Target, a TIGR03618 family F420-dependent PPOX class oxidoreductase from a Chloroflexota bacterium (possibly one domain of it): MSDMSTDEQRQFLESHRLAVLGVQREGKPPHLSPVYYVVDGNDLLVSVTKTRAKTKLIERAGRLSLCVLDEHFPFRYLRVEGPASLENDGAVELMMRVGDKMQGRPLPDSARPNIEERARNEQRIVLRIKPQSYYP

Starting design, an 88-residue minibinder: GESMEELINKLLEALDKGKFKGDPKFEKNLKKLYKKAKKYGDPKIQDLMYIIIFAAFVAQNTDDPMQEQYAVIGIKNKLKEMRKKLNS

Modelled complex:
């Protein structure tokens, strides 16, 4: 299948969890890093640390690329590009949602206090990506 | 030699003890499990193994502690799923 329909693109994003986050840098090659994400409506969410250089690059660029990887053979991919923004609220809920996705079932309620502490200590915030372009 | 189930249990224990980042024993046991999963010949087992390898790559190499934790959760989930399937 060389090209995906809009519905197939949405299904791909909903069915996978691992991506390479690409953020442009002025005068340098882009910063690339593996991240786990979740789908929120038409958008993608990633937990990031407010104070990391990557996050400051995102804020400056305002757009980014996310190359979503299929972890199953034959290891297809779908790269999305679009506006990116940072949100100060919702970090704990996002961290819970990614954990649920990675575990394949809801995290126990007892996990929440530790996640709250980590979100605070690591200064976690929400990266929202709005896909506008899809490749291939 | 070691069975797939014995290797799974060793990997789960190593993850519980935090012995997976730059750990030669963890890497060795993961490679052994990969070889045995390939020989086992079940496509579902092979798919689980691929997912485990991708998550292990993230867990061993990321500098983001939340991405590391997510990866560890993912490895453990798929190791347990593989163990369940081997026993069914």
């Amino acid at each position: 299948m060389s090209d995906m329909s809009t519905d197939e693109q949405r299904q791909f994003l909903e069915s996978h969890r691992l991506a390479v986050l690409g953020v442009q840098r002025e005068g340098k090659p882009p910063h690339l890093s593996p991240v786990y994400y979740v789908v929120d409506g038409n958008d993608l969410l990633v937990s990031v640390t407010k104070t990391r250089a990557k996050t400051k690059l995102i804020e400056r660029a305002g757009r980014l690329s996310l190359c979503v990887l299929d972890e199953h053979f034959p290891f297809r991919y779908l790269r999305v590009e679009g506006p990116a923004s940072l949100e100060n609220d919702g970090a704990v809920e996002l961290m819970m949602r990614v954990g649920d996705k990675m575990q394949g079932r809801p995290l126990p309620d007892s996990a929440r206090p530790n996640i709250e502490e980590r979100a605070r200590n690591e200064q976690r915030i929400v990266l929202r990506i709005k896909p506008q372009s899809y490749y291939p | 030699g070691e069975s797939m189930e014995e290797l799974i249990n060793k990997l789960l224990e190593a993850l519980d003890k935090g012995k997976f980042k730059g750990d030669p024993k963890f890497e060795k046991n993961l490679k052994k499990l990969y070889k045995k999963a390939k020989k086992y010949g079940d496509p579902k087992i092979q798919d689980l193994m691929y997912i485990i390898i991708f998550a292990a790559f993230v867990a061993q190499n990321t500098d983001d502690p939340m991405q590391e934790q997510y990866a560890v959760i993912g490895i453990k989930n798929k190791l347990k799923e593989m163990r369940k399937k081997l026993n069914s």

All structures and binding effects described here came from computational prediction, not from laboratory tests.

The site on the target combined strand residues (Leu18, Pro34, Val35, Tyr36, Arg124), helical residues (Met95, Val98, Gly99, Met102, Gln103, Arg118, Glu122) and loop residues (Arg52, Glu71, His72, Phe73, Phe75). The binder met it with helix 3, helix 4 and the loop between them. Each trial was made on, and compared with, the best design so far, called the reference.

## Trial 1: positions 66 and 70

The prediction was that, should p.Met66Tyr and p.Tyr70Gly be made, recognition of the target would deteriorate sharply. In helix 4, the binder's Tyr70 had rested against target Tyr36, Val98, Gly99 and Met102, whereas glycine only grazed Met102. The new Tyr66 hydrogen-bonded to the target's Met95 backbone and reached Val98, but gave up methionine's contact with Arg124. Binder Ile51 also lost target Glu71. Removing a ring from a largely hydrophobic surface was a likely cost, though the mutations were not separated.

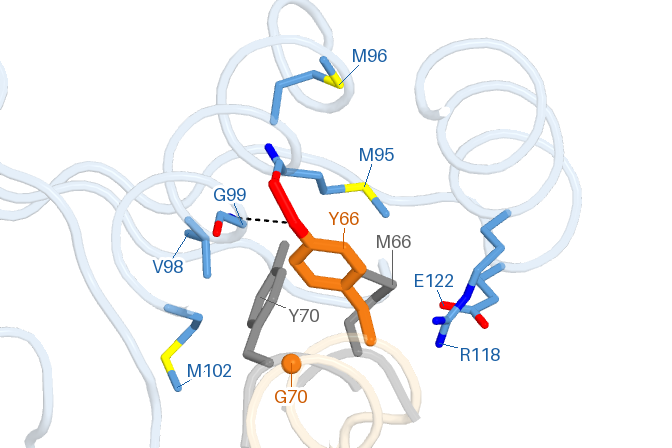
p.Met66Tyr and p.Tyr70Gly near target Met95, Val98 and Arg118, with old side chains gray, new ones orange and target residues blue. In every panel, a dashed line is a polar contact in that particular model; the text follows the consensus of the predictions, so the two can differ.

## Trial 2: positions 58, 64 and 67

Engineered into the reference, p.Val58Ile, p.Asp64Ser and p.Gln67Met greatly loosened predicted binding. The variant could not be placed reliably, so only the old contacts offered clues. Binder Val58 had touched target Leu18 and Tyr36, Asp64 had formed a salt bridge with target Arg124, and Gln67 had hydrogen-bonded to the target's Tyr36 backbone. Serine lacks the charge and methionine the amide, so either loss may have mattered.

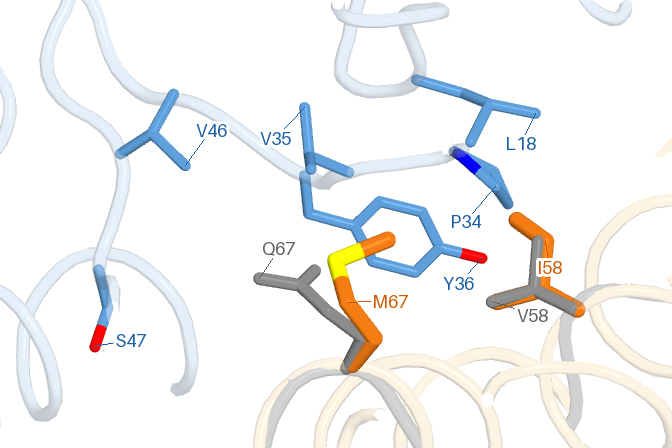
p.Gln67Met and p.Val58Ile, laid onto the earlier design's pose, near target Leu18, Val35 and Tyr36.

## Trial 3: positions 50 and 64

Against the target, the form with p.Tyr50Gln and p.Asp64Glu was predicted to perform far worse than the reference. No dependable complex emerged. The binder's Tyr50, in helix 3, had lain against target Phe73 and Phe75, an aromatic pairing that glutamine cannot reproduce. Glutamate kept the charge at loop position 64, but its extra length may have suited target Arg124 poorly.

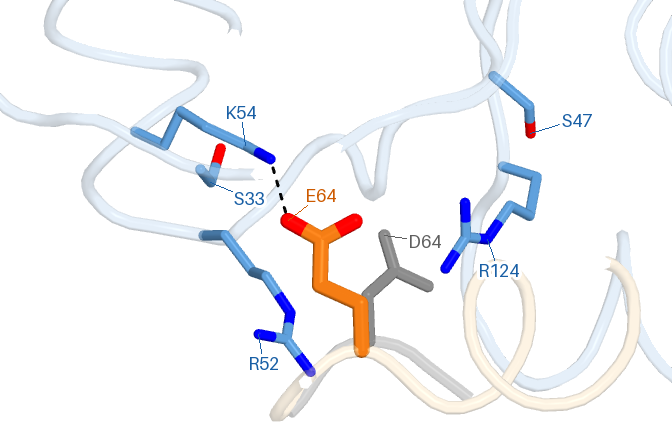
p.Asp64Glu near target Arg52 and Arg124.

## Trial 4: positions 54, 55 and 70

Were p.Phe54Tyr, p.Ala55Trp and p.Tyr70Val made together, recognition was expected to deteriorate severely. The binding geometry was left uncertain. Binder Phe54 had sat against target Leu18, Glu71 and Phe75, while Ala55 had only brushed target Arg17, Tyr36 and Glu71. Tryptophan may have been too bulky for that gap, and valine too small to replace the ring at binder position 70.

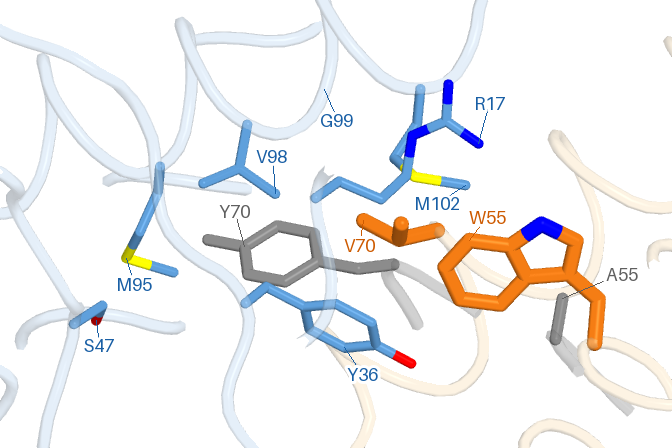
p.Tyr70Val and p.Ala55Trp near target Arg17, Tyr36 and Val98.

## Trial 5: positions 54 and 63

Introduced into the reference, p.Phe54Tyr and p.Asp63Gln loosened modelled binding. The binder's Tyr54 kept all the partners of phenylalanine. In the loop, however, Asp63 had held target Arg52 through a salt bridge and a backbone hydrogen bond, and neutral Gln63 hardly reached it. Binder Tyr50 also lost target Phe73. The missing charge pair seemed the likelier cause.

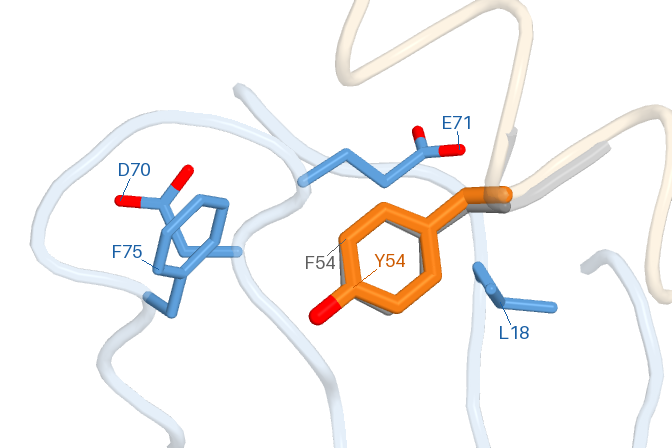
p.Phe54Tyr near target Leu18, Glu71 and Phe75.

## Trial 6: positions 51 and 71

The form with p.Ile51Thr and p.Ala71Met was computed to perform much worse than the reference. Its position on the target was unresolved. Binder Ile51 had leaned on target Glu71 and His72, and binder Ala71 on target Tyr36. An alanine already touching a ring probably left little room for methionine, although the threonine's share was unknown.

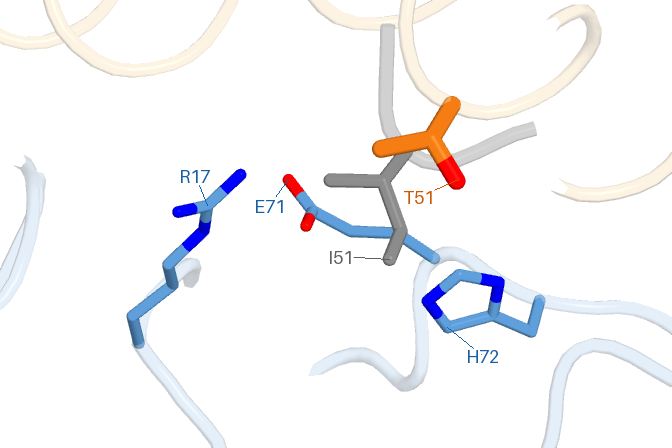
p.Ile51Thr near target Arg17, Glu71 and His72.

## Trial 7: positions 43 and 57

Should p.Pro43Lys and p.Phe57Trp be made, the prediction ran, recognition of the target would improve. Both lay in helix 3, where neither original residue had a lasting target contact. The binder's larger Trp57 now reached target Pro34, and proline rings pair well with aromatic faces. Lys43 gained no stable partner, though replacing proline may have helped the helix. Both mutations entered the reference.

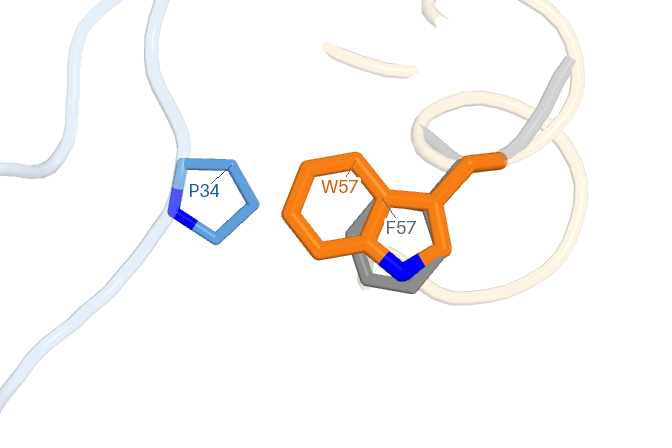
p.Phe57Trp beside target Pro34.

## Trial 8: positions 66, 73 and 78

Built into the reference, p.Met66Asp, p.Ile73Asn and p.Lys78Asp markedly loosened predicted binding. No trustworthy arrangement was found. Binder Met66 had nestled among target Met95, Arg118 and Arg124, and Ile73 against target Met102 and Gln103, while Lys78 had no regular partner. Short polar side chains probably could not replace that nonpolar packing, even with arginines nearby for Asp66.

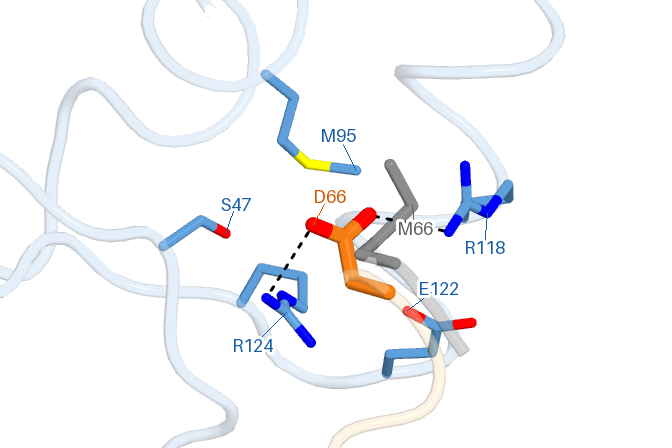
p.Met66Asp near target Met95, Arg118 and Arg124.

## Trial 9: positions 50, 51 and 73

Against the target, the form with p.Tyr50Ser, p.Ile51Ser and p.Ile73Met was predicted to perform better than the reference. The binder's Ser50 exchanged packing with target Phe73 and Phe75 for a hydrogen bond to the target's Glu71 backbone. Ser51 hydrogen-bonded to target Glu71 and His72, which isoleucine had merely touched. Small hydroxyl groups seemed to suit this polar loop.

In helix 4, Met73 kept target Gln103 and traded Met102 for Gly99. Binder Lys78 also came near the similarly charged target Arg17. All three mutations were carried forward.

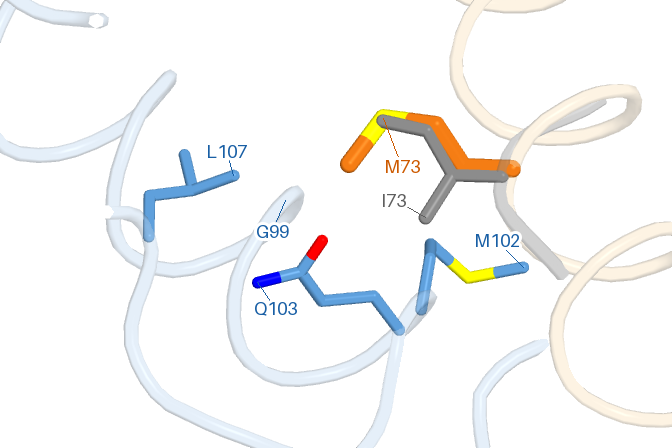
p.Ile73Met near target Gly99, Met102 and Gln103.

## Trial 10: positions 55 and 70

Were p.Ala55Gly and p.Tyr70Phe made, recognition was expected to improve. The binder's Phe70 kept target Tyr36, Val98 and Gly99, lost Met102, and rested against Met95, whose backbone Tyr70 had hydrogen-bonded in the reference. Gly55 only skimmed target Tyr36, and binder Gln67 gained a hydrogen bond to the target's Ser47 backbone. Shedding a hydroxyl and a methyl group may have let the helices settle more closely. Both mutations joined the reference.

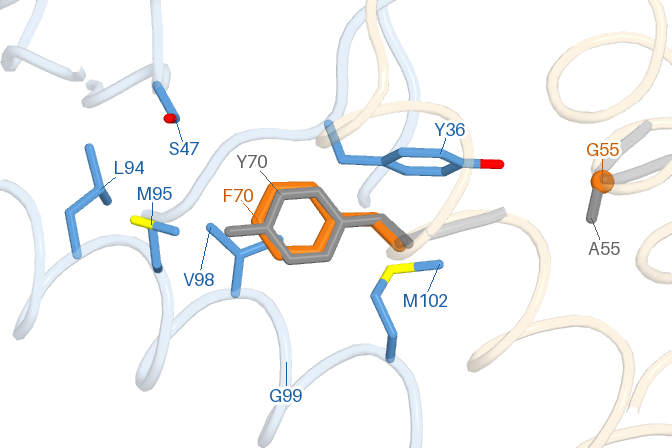
p.Tyr70Phe and p.Ala55Gly near target Tyr36, Met95 and Val98.

## Trial 11: positions 64, 73 and 74

Engineered into the reference, p.Asp64Phe, p.Met73Asp and p.Gly74Ala greatly loosened computed binding. The complex could not be modelled with confidence. Phenylalanine removed the charge that had paired binder Asp64 with target Arg124, and aspartate put a charge where Met73 had covered target Gly99 and Gln103. Either could have been costly. Binder Gly74 had made only glancing contact with target Arg17 and Met102.

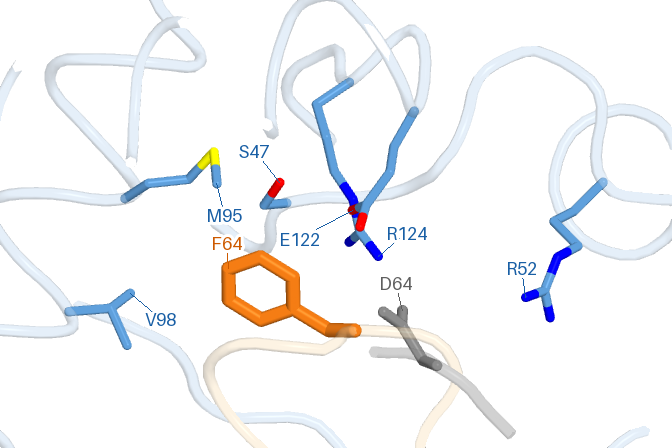
p.Asp64Phe near target Arg52, Glu122 and Arg124.

## Trial 12: positions 50, 70 and 71

The form with p.Ser50Glu, p.Phe70Leu and p.Ala71Arg was predicted to perform far worse than the reference. It had no reliable placement. Glutamate at binder position 50 would have brought a like charge toward target Glu71, leucine removed the ring at 70, and arginine may have crowded target Tyr36, where alanine had fitted.

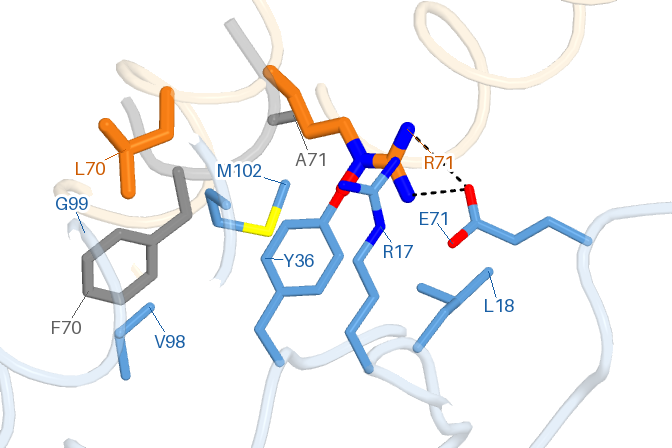
p.Phe70Leu and p.Ala71Arg near target Arg17, Tyr36 and Val98.

## Trial 13: positions 63 and 70

Should p.Asp63Glu and p.Phe70Ile be made, modelled recognition would deteriorate. The binder's Glu63 retained the salt bridge to target Arg52. Ile70 kept target Tyr36 and Val98 and gained Met102, but lost Met95 and Gly99, and binder Gln67 no longer bonded to target Ser47. The branched side chain appeared a poorer fit than the flat ring, though the longer acid could also have contributed.

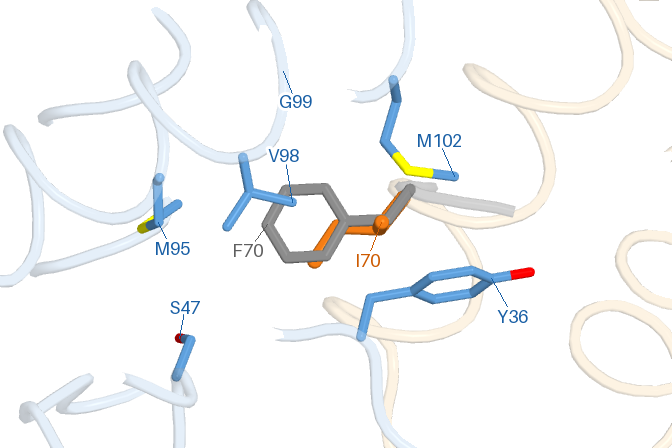
p.Phe70Ile near target Tyr36, Met95 and Val98.

## Trial 14: positions 20 and 73

Introduced into the reference, p.Phe20Val and p.Met73Ile roughly preserved predicted binding. Binder loop position 20 had no persistent target contact in either form. Ile73 returned to target Met102 and Gln103, giving up Gly99. Either hydrophobic residue apparently served here, which hinted that the serines had driven the gain in trial 9. The reference was unchanged.

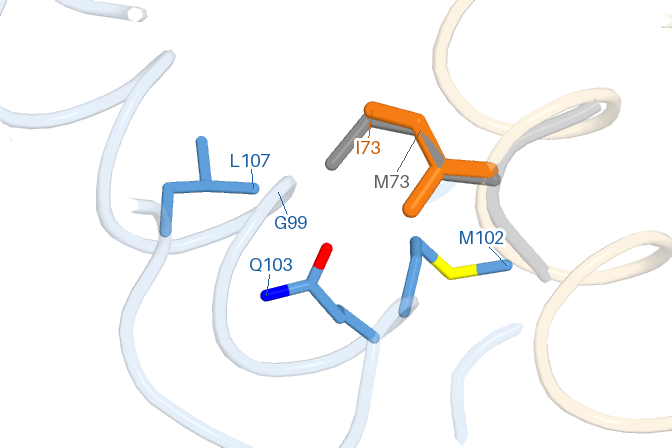
p.Met73Ile near target Gly99, Met102 and Gln103.

## Trial 15: positions 65 and 77

Against the target, the form with p.Pro65Ser and p.Asn77Ala was computed to perform on a par with the reference. The binder's Ser65 kept the backbone hydrogen bond to target Arg118 and hydrogen-bonded to Glu122, which proline had simply touched. Ala77 still met target Gln103, although binder Met73 no longer did. Neither original side chain seemed essential, but the mutations were not adopted.

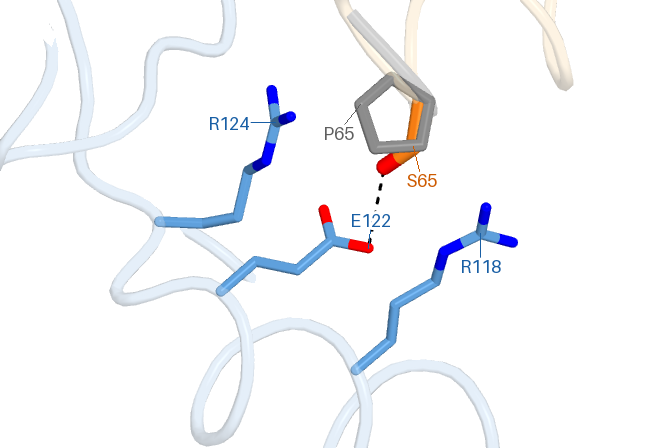
p.Pro65Ser near target Arg118 and Glu122.

## Trial 16: positions 51 and 54

Were p.Ser51Asn and p.Phe54Tyr made, recognition was expected to continue essentially unaltered. The binder's Asn51 maintained the hydrogen bonds to target Glu71 and His72 and added packing against His72. Tyr54 again kept target Leu18, Glu71 and Phe75, suggesting that the accompanying mutations had caused the losses in trials 4 and 5. The reference stayed as it was.

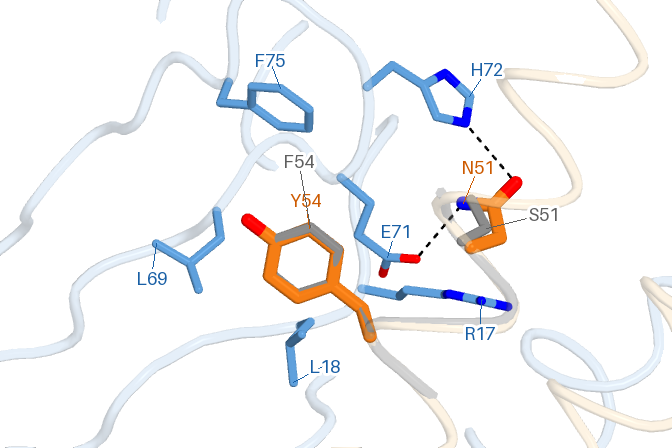
p.Phe54Tyr and p.Ser51Asn near target Leu18, Glu71 and His72.

## Trial 17: positions 51 and 65

Built into the reference, p.Ser51Leu and p.Pro65Glu loosened predicted binding. Binder Leu51 touched target Glu71 and His72 without hydrogen bonding, and binder Asp47 lost its backbone bond to His72. Glu65 replaced the backbone bond to target Arg118 with a salt bridge, but sat near the negative target Glu122. Lost hydrogen bonds and repulsion may have outweighed both the new charge pair and binder Lys78's departure from target Arg17.

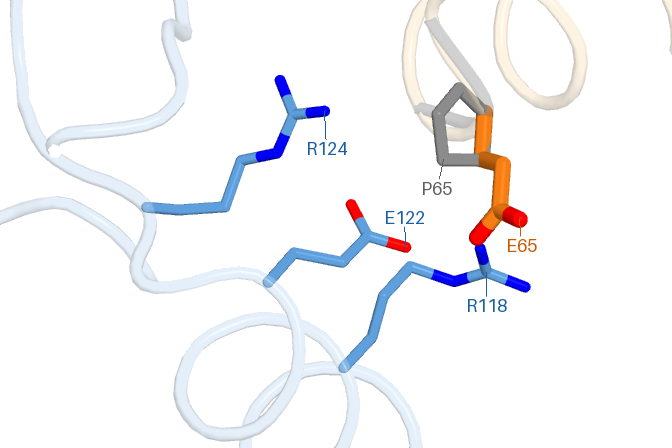
p.Pro65Glu near target Arg118, Glu122 and Arg124.

## Trial 18: positions 57 and 70

The form with p.Trp57Phe and p.Phe70Met was predicted to perform worse than the reference. Binder Trp57 had by then spanned target Leu18 and Pro34, and phenylalanine held neither. Met70 kept all of the ring's partners and added target Met102, while binder Met66 lost target Arg118. The result supported a role for tryptophan, though flexible methionine may also have been a weaker anchor.

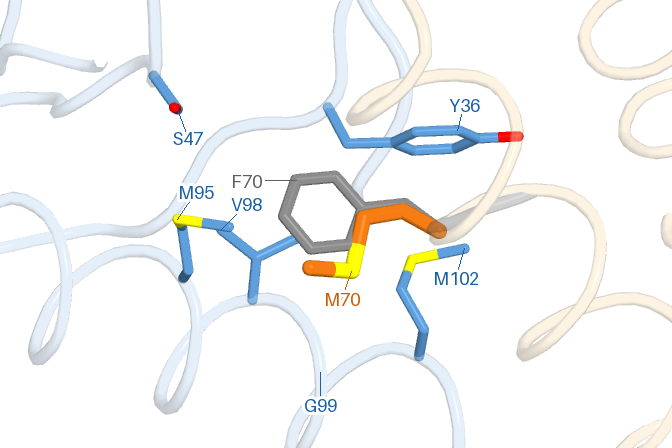
p.Phe70Met near target Tyr36, Met95 and Met102.

## Trial 19: positions 43 and 70

Should p.Lys43Val and p.Phe70Val be made, computed recognition would deteriorate. Binder position 43 lost only a faint contact with target Phe73. Val70 retained target Tyr36 and Val98 but missed Met95 and Gly99. Binder Met66 shifted from target Arg118 toward Ser47 and Val98, and Gln67 lost its bond to Ser47. Valine probably left the space underfilled, and the reference was retained.

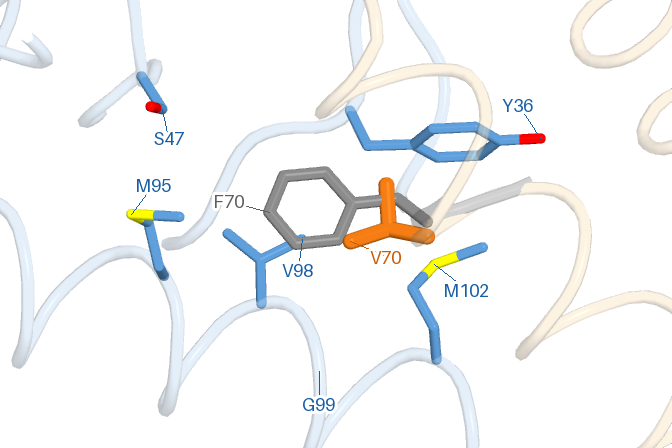
p.Phe70Val near target Tyr36, Met95 and Val98.

## The final design

The best design overall came from trial 10 and carried p.Pro43Lys, p.Tyr50Ser, p.Ile51Ser, p.Ala55Gly, p.Phe57Trp, p.Tyr70Phe and p.Ile73Met. It was predicted to bind far better than the starting design, with a confidently modelled interface.

Final sequence: GESMEELINKLLEALDKGKFKGDPKFEKNLKKLYKKAKKYGDKKIQDLMSSIIFGAWVAQNTDDPMQEQFAVMGIKNKLKEMRKKLNS

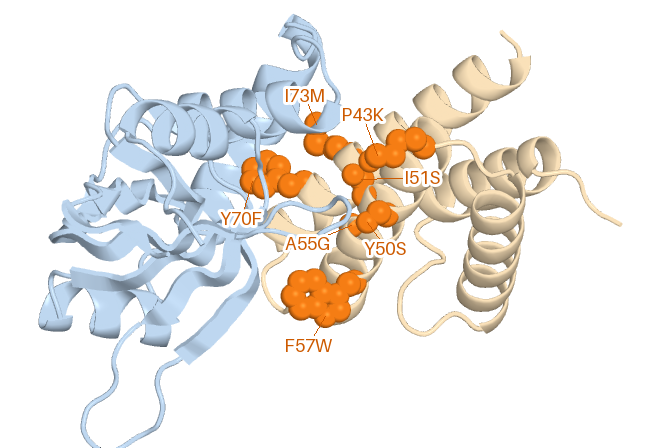
The final complex, with the target pale blue, the binder pale orange and side chains that differ from the start as orange spheres.

## What the predictions favored

No mutation was tested alone, so these preferences were inferred from combinations.

In binder helix 4, the predictions favored an aromatic ring at 70, with phenylalanine in the best design, against target Tyr36, Met95, Val98 and Gly99. Every variant with a nonaromatic residue there fell behind. Around that ring they favored methionine at 66, glutamine at 67 to bond with the target backbone, alanine at 71, and methionine or isoleucine at 73.

In helix 3, they favored phenylalanine or tyrosine at 54 and tryptophan at 57, around target Leu18, Phe75 and Pro34, with valine kept at 58. Beside target Glu71 and His72, the preference was for serine at 50 and serine or asparagine at 51, although the variants with Gln50 and Thr51 showed that polarity alone was no guarantee.

In the connecting loop, they favored aspartates at 63 and 64, paired with target Arg52 and Arg124. Even glutamate appeared there only in poorer designs. The other changes to avoid, on these predictions, were bulk at binder positions 55 and 71, short polar residues at 66 and 73, and glutamate at 50 or 65, close to the target's own acidic residues.